User: The target is HPr, a phosphocarrier protein from Bacteroidota, and the binder is a 69-residue miniprotein.
Target sequence: MISKDYVIYSAAGIHARPATALIKLAKTYQSVISLKKGDKTVRLNSMLNILAMATQAGDTLTVLVEGPDETEAAAAIDTFFTEQLKNL
Starting binder: QSLADVLRGDVSEEALNRVADEHGDPRGFAKLVLRLLKELGREDAHERADEIMFRYLERKIAEEEAANQ

This is the structural model for those sequences.
């Protein structure tokens, strides 16, 4: 299992557009990918649960990745949060 | 035709898209869909609502990208 924390700098947070992109990215991997904020943990396969987290700028999210391709999946997620999110 | 009527009968993607566009708030629409599916007694309400919302949002984003080139 791979776990890494990200601070969200996007003013819009994780809204419908970045949430959709994240779900699409997660679908290309076999690993189970989850987002955690505080006491809430949701799998990255549920649009409703991701939007309900109400992530905002300044929040810290923990990404949890476990599976046969977890190294590749975690690297893709890292690129999303460090490079791609700001463009969404 | 109301969202409740669409979700009660045969749910067409076109009808759902029309109602969602009229609603104008994707997050609020997602909550409404989930609530109505639960009121209809669907045990799979969360999964069904997730599928509906993901397909809708994916289509809307693709349309915006095509329009912007």
């Amino acid at each position: 299992m791979i776990s890494k924390d990200y601070v969200i700098y996007s003013a819009a947070g994780i809204h419908a557009r970045p949430a959709t992109a994240l779900i699409k990215l997660a679908k290309t991997y076999q690993s189970v990918i989850s987002l955690k904020k505080g006491d809430k943990t949701v799998r990255l396969n549920s649009m409703l649960n991701i939007l309900a987290m109400a992530t905002q700028a300044g929040d810290t999210l923990t990404v949890l990745v476990e599976g046969p391709d977890e190294t590749e999946a975690a690297a893709a997620i890292d690129t999303f949060f460090t490079e791609q999110l700001k463009n969404l | 035709q109301s969202l409740a009527d669409v979700l009660r009968g045969d749910v067409s993607e076109e009808a759902l898209n029309r109602v969602a566009d009229e609603h104008g708030d994707p997050r609020g629409f997602a909550k409404l869909v989930l609530r109505l599916l639960k009121e209809l007694g669907r045990e799979d309400a969360h999964e069904r609502a997730d599928e509906i919302m993901f397909r809708y949002l994916e289509r809307k984003i693709a349309e915006e990208e095509a329009a912007n080139q």
Where does the binder sit, and how are the effects of substitutions judged?

Reply: It covers the target's helical segment from A16 to K27, a second stretch from N45 to Q56, and the loop at G13 to H15; H15 is the residue that carries phosphate in HPr proteins. The site mixes greasy residues (I23, M47, L48, L51) with positive ones (R17, K24, K27). The binder answers with helices 3 and 4. All structures and effects here are computed from modelled interfaces; none is measured in an experiment.

User: Trial 1 is F54W, in the middle of helix 4. What does F54 do?

Reply: F54 packs on the target's I23, K24 and K27. Substituting W is expected to leave affinity about unchanged. W54 keeps those contacts and adds T20 and M47, so the extra reach seems to bring little net gain. The parent stays the starting design.

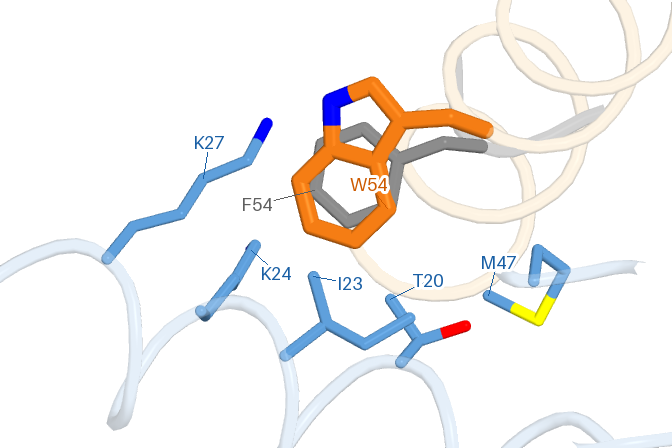
F54W in close-up, with the old side chain gray, the new one orange and the target's T20, I23, K24, K27 and M47 blue. These views use one predicted model apiece and draw its polar contacts as dashes; some don't hold up in repeat predictions, and the text doesn't count them.

User: Trial 2 moves towards the end of helix 4, with I61H. What is at stake?

Reply: I61 lies against R17 and T20 of the target. The substitution is expected to reduce affinity, so the parent is kept. H61 has no reliably predicted position, which leaves its new contacts unknown. A likely reason is the swap of a greasy side chain for a more polar one.

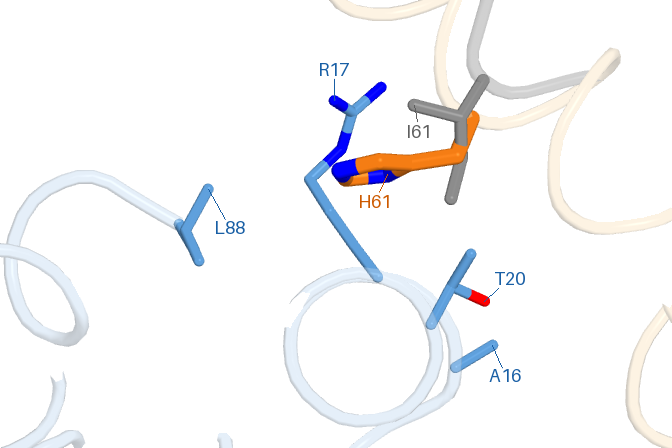
I61H laid onto the earlier design's pose, near the target's A16, R17 and T20.

User: And trial 3, D50A?

Reply: D50, also on helix 4, is a hub: its side chain hydrogen-bonds to the target's S46 and to the backbone of M47 and L48, and it packs on S46 and L48. With A there, reduced affinity is predicted, and the parent does not change. A50's placement is uncertain, but alanine's side chain cannot form hydrogen bonds, which probably explains the loss.

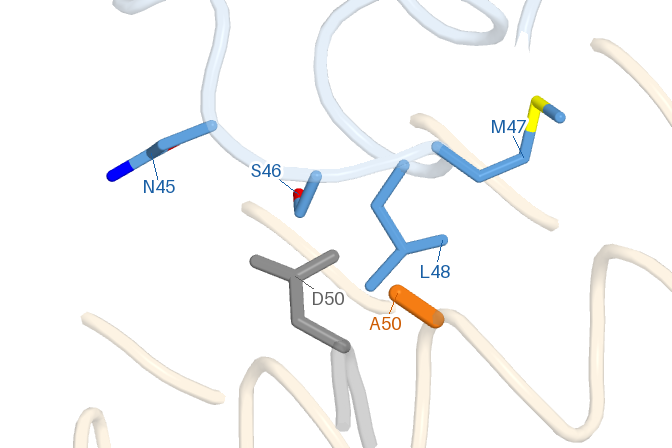
D50A beside the target's N45, S46, M47 and L48.

User: Trial 4 returns to position 61 with I61Q. Does an uncharged, flexible side chain suit the spot?

Reply: The residue being replaced is still I61, packed on the target's R17 and T20. Q61 is expected to reduce affinity too, and the parent stands. The model gives no dependable view of its contacts. Like H, Q is more polar than I, so both results fit a preference for a greasy residue here.

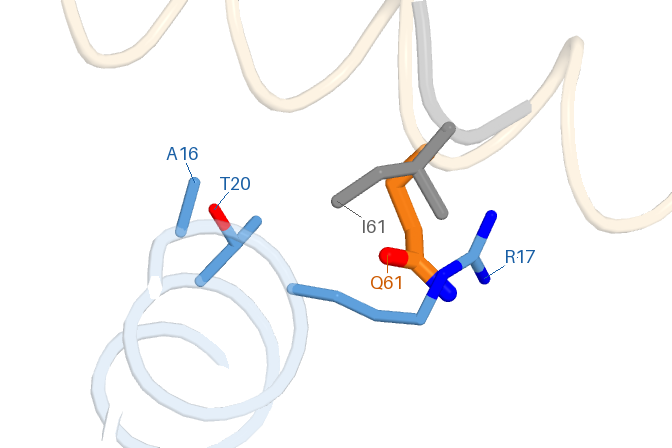
I61Q laid onto the earlier design's pose, with the target's A16, R17 and T20.

User: Trial 5 is A49M, next to D50. What does the alanine touch?

Reply: A49 makes a small packing contact with the target's L48. Putting M there is predicted to weaken binding, so the substitution is dropped. M49 cannot be placed with confidence; its bulk may be hard to fit where alanine sat.

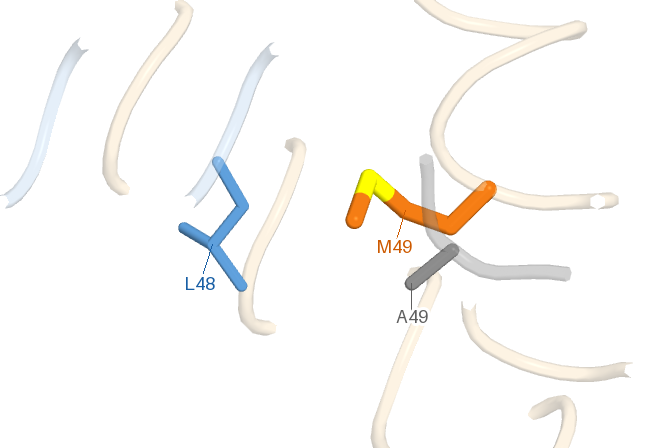
A49M facing the target's L48.

User: Trial 6 makes two substitutions together, D50N and E58Q. Both remove a negative charge at nearly constant size. What do the originals do?

Reply: D50 holds S46 and the M47 and L48 backbone as before, while E58, two turns further along helix 4, forms a salt bridge with the target's K24. The pair is expected to reduce affinity, and the parent remains. Neither new residue has a trustworthy pose. Lost charge is a plausible cause, but the trial cannot divide the blame between the two positions.

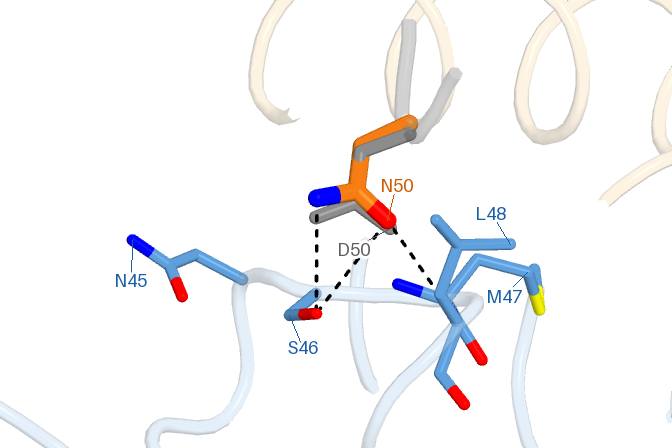
D50N near the target's N45, S46, M47 and L48.

User: Trial 7 is D50H, alone this time. Can histidine take over?

Reply: It would have to replace D50's hydrogen bonds to the target's S46 and to the backbone of M47 and L48. The prediction is again lower affinity, with no change of parent. H50's own contacts are unresolved. It is larger than D and lacks its negative charge, and either difference could matter.

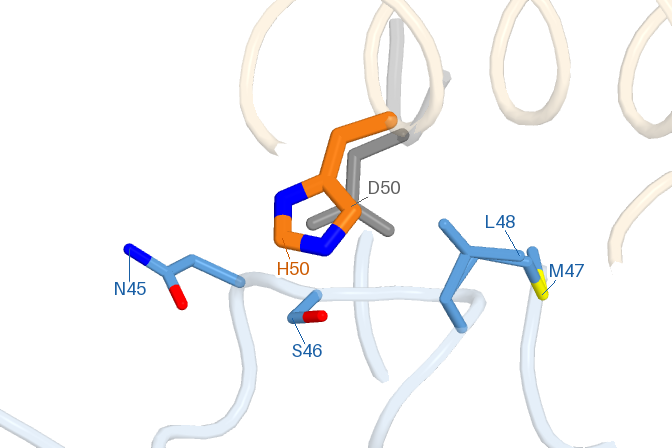
D50H laid onto the earlier design's pose, with the target's N45, S46, M47 and L48.

User: Trial 8 goes to helix 3 with A30L. What is A30 doing?

Reply: It makes only a marginal contact with the target's L48. Although leucine is greasier, the substitution is expected to reduce affinity, and it is not kept. L30's position is not predicted confidently. As with A49M, added bulk may be the problem.

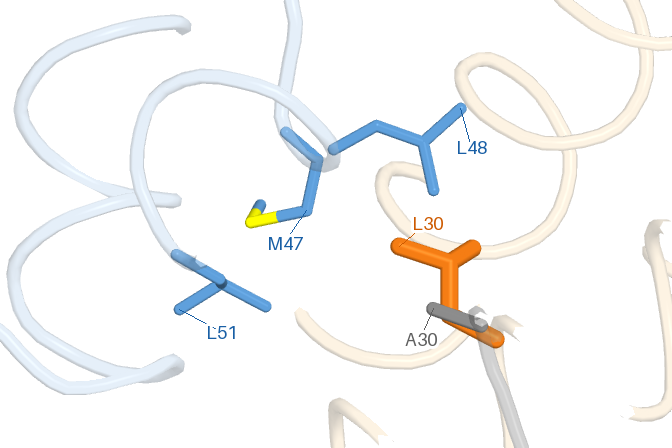
A30L with the target's M47, L48 and L51.

User: Trial 9 pairs F54Y with E65D, near the end of helix 4. What do F54 and E65 contribute?

Reply: F54 packs on the target's I23, K24 and K27, and E65 forms a salt bridge with R17. Together the two substitutions are expected to enhance affinity, so this double variant becomes the parent. Y54 now packs on T20, I23, K27 and M47, and D65 keeps the salt bridge. Y stays aromatic and D stays negative, so both preserve the basic chemistry, but which one helps is unresolved.

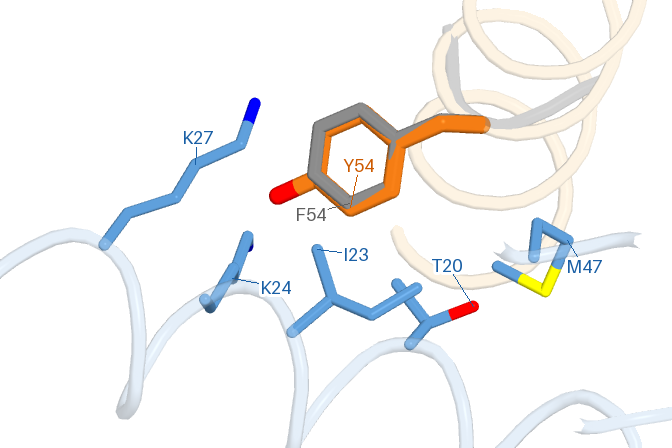
F54Y among the target's T20, I23, K24, K27 and M47.

User: Trial 10 is K31A, on helix 3. Does K31 touch the target?

Reply: Not in any lasting way. Even so, removing it is expected to enhance affinity, and K31A joins the parent. A31 has no steady contact either; the one listed gain is nearby, where the binder's R27 now also packs on the target's L51. The contacts do not really explain the improvement.

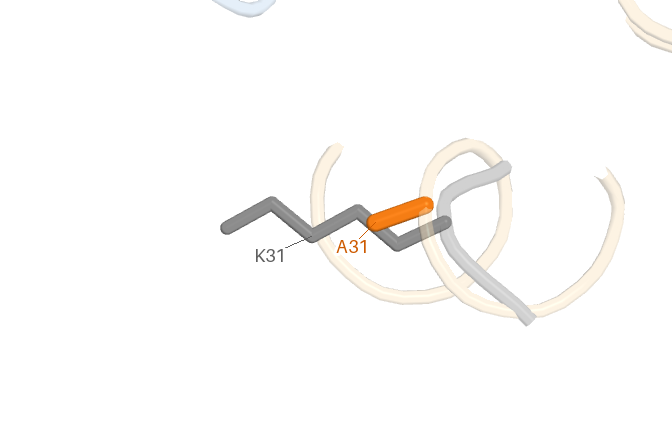
K31A, with no target residue close enough to be drawn.

User: Trial 11 takes E64N and D65Q together. What do these two acids hold?

Reply: Both form salt bridges with the target's R17. Neutralizing them is expected to reduce affinity strongly, and the parent is retained. N64 and Q65 lack confident poses, but neither can form a salt bridge, the probable reason for the drop. How much each position contributes is unknown.

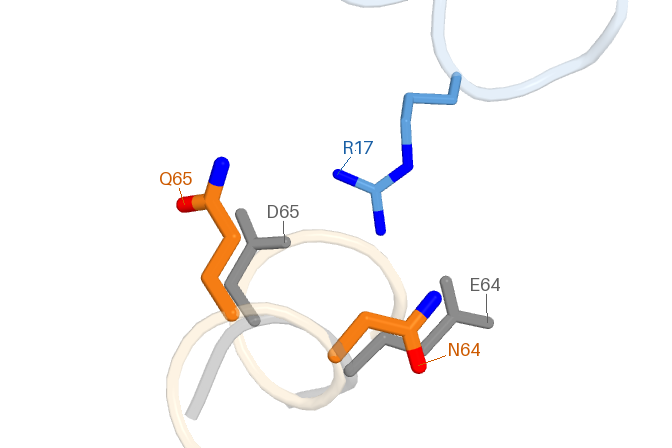
E64N and D65Q laid onto the earlier design's pose, around the target's R17.

User: Trial 12 is D50S, a small side chain that can still hydrogen-bond. Is that enough?

Reply: D50's contacts to match are S46, L48 and the backbone of M47 and L48. Serine falls short: affinity is predicted to drop, and the parent holds. S50 keeps hydrogen bonds to S46 and the L48 backbone, but loses the M47 backbone bond and the packing on L48. Elsewhere, the binder's E51 gains a salt bridge with the target's K27 and E58 packs on T20, while R27 lets go of L51 and A30 of L48. Serine's smaller, uncharged side chain probably cannot replace all that aspartate does.

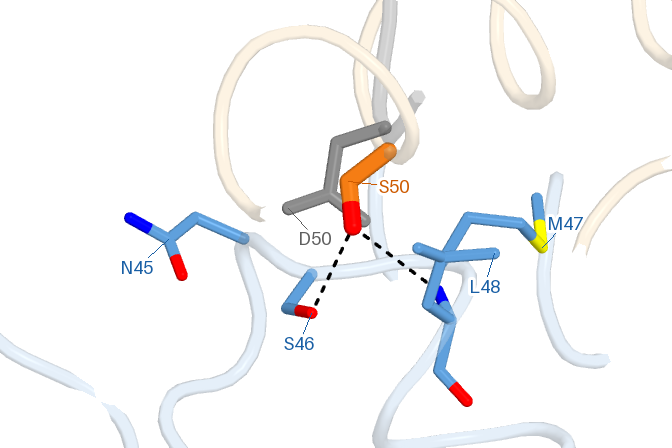
D50S beside the target's N45, S46, M47 and L48.

User: Trial 13 combines M53L with D65E, which restores the glutamate. What do M53 and D65 touch in the parent?

Reply: M53, on helix 4, packs on the target's M47 and L48; D65 pairs with R17. The combination is expected to reduce affinity, so neither change is carried forward. L53 and E65 keep those same contacts. What disappears is nearby packing on L48 by the binder's L34 and A49, a possible reason, though the two substitutions cannot be separated.

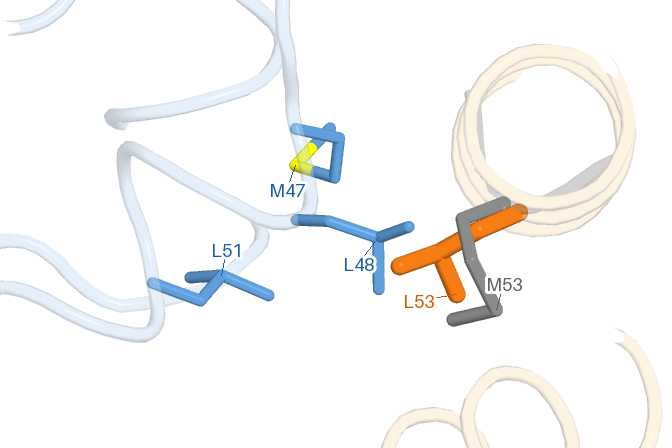
M53L near the target's M47, L48 and L51.

User: Trial 14 is P26E, on helix 3. Is the proline important?

Reply: P26 has only a slight contact with the target's L51. Glutamate there is expected to make little difference to affinity, and the parent stays as it is. E26 packs on A16 instead, so one modest contact seems to replace another.

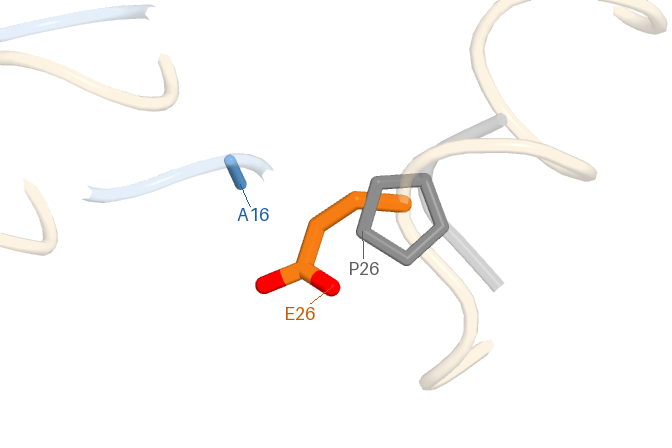
P26E reaching towards the target's A16.

User: Trial 15 is H46F, on helix 4. What would be given up?

Reply: H46 packs on the target's L48 and hydrogen-bonds to N49. Despite the loss of that bond, F46 is expected to enhance affinity greatly, and it enters the parent. It packs on both L48 and N49. Around it, the binder's R27 trades its bond to the L51 backbone for one to the T55 backbone and packs on H15; A30 gains L51, while A49 loses L48 and M53 loses M47. A greasy aromatic ring probably suits L48 better than histidine does.

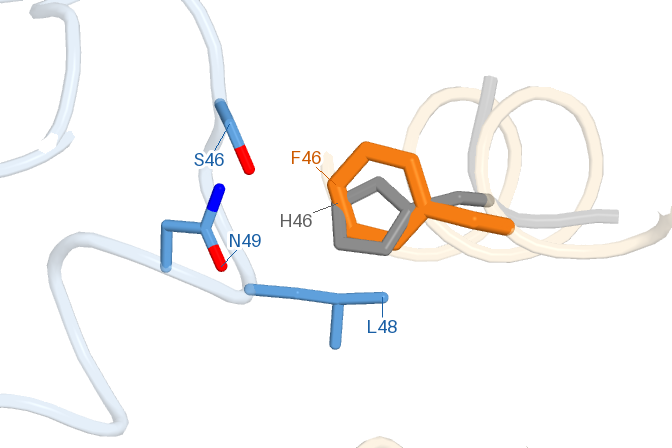
H46F against the target's S46, L48 and N49.

User: Trial 16 tests the same position with F46K. Could a long, charged side chain do as well?

Reply: It has to replace F46's packing on the target's L48 and N49. The prediction is a large loss of affinity, so F46 stays. K46 actually gains hydrogen bonds to S46 and N49 and still packs on L48. M53 also regains M47 and Y54 regains K27, but A31 loses A52 and I61 loses A16. The new polar bonds apparently do not repay the loss of a greasy ring.

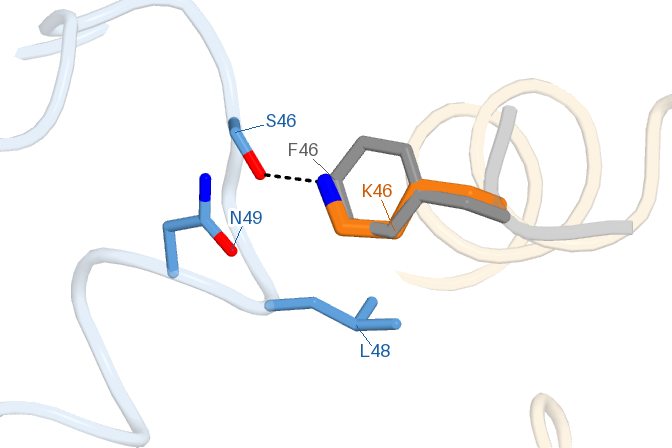
F46K with the target's S46, L48 and N49.

User: Trial 17 is D50T. How does threonine compare?

Reply: D50 still bonds to S46 and the backbone of M47 and L48, and packs on S46 and L48. Replacing it with T is expected to reduce affinity severely; the parent is unchanged. T50's contacts cannot be read with confidence. Like A, N, H and S, it lacks aspartate's negative charge, a consistent though unproven explanation.

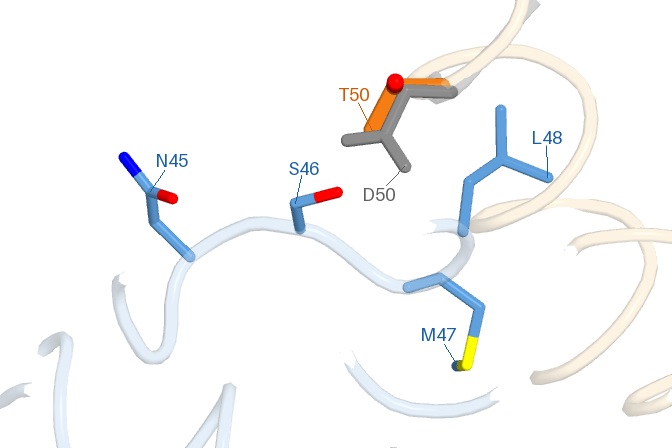
D50T laid onto the earlier design's pose, near the target's N45, S46, M47 and L48.

User: Trial 18 joins F46D with M53Q. What do the two originals share?

Reply: Both pack on the target's L48, and F46 also touches N49. Changing them together is expected to cut affinity sharply, and the parent keeps both. Neither D46 nor Q53 is placed reliably. Two greasy side chains give way to polar ones beside a leucine, which likely hurts, but their shares cannot be separated.

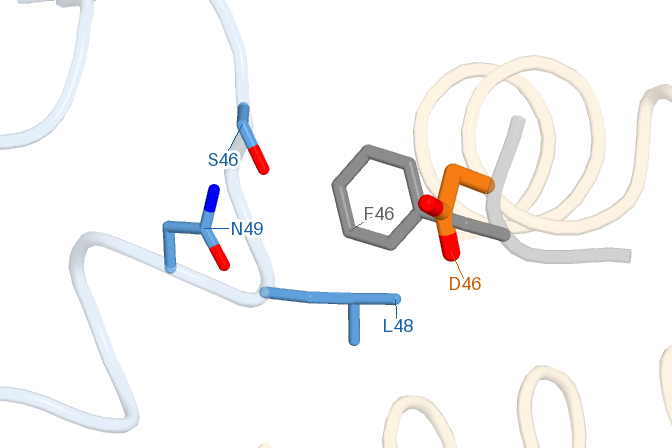
F46D near the target's S46, L48 and N49.

User: Which sequence comes out best, then?

Reply: It is the parent after H46F, carrying F54Y, E65D, K31A and H46F. Its affinity is predicted to be far better than the starting design's.
Final binder: QSLADVLRGDVSEEALNRVADEHGDPRGFAALVLRLLKELGREDAFERADEIMYRYLERKIAEEDAANQ

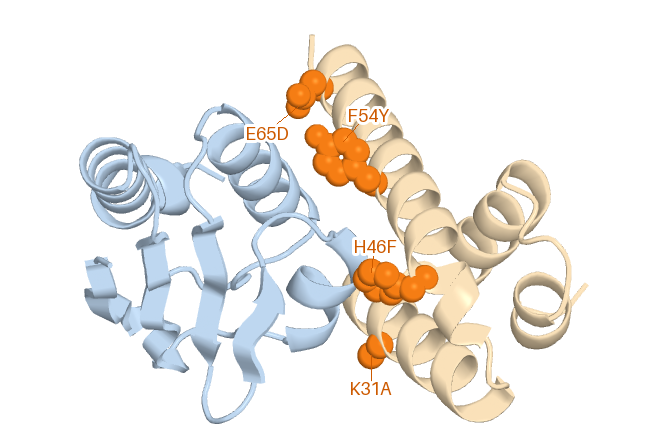
The whole final complex, target pale blue and binder pale orange, with the side chains that differ from the start as orange spheres.

User: What does this target want from a binder?

Reply: The predictions favor a greasy surface over L48, edged by negative charge. At 46, F is favored over H and K, even though both of those can hydrogen-bond. M53 also packs on L48; its two replacements were only tried alongside other changes, so its own weight is uncertain. Position 50 wants D: all five alternatives are predicted to be worse, though N came paired with E58Q.

At 54, an aromatic residue suits the patch around T20, I23 and M47. F and W come out about equal, and Y appears in the best design, though its benefit is not separated from that of E65D. At 61, greasy I is favored over polar H or Q.

Acids at 64 and 65 answer the target's R17, and E58 answers K24. Neutralizing 64 and 65 together looks costly; E58 was never tested alone. On the side facing L48, small residues look safer at 30 and 49, where L and M respectively are predicted to hurt. A is favored over K at 31, for reasons the contacts leave open, while 26 tolerates P or E.

So the things to avoid are polar replacements at 46 and 61, loss of the acid at 50, loss of both acids at 64 and 65, and extra bulk at 30 or 49. R27, L34 and L57 also touch the target in the final model, but no trial changes them, so their importance remains untested.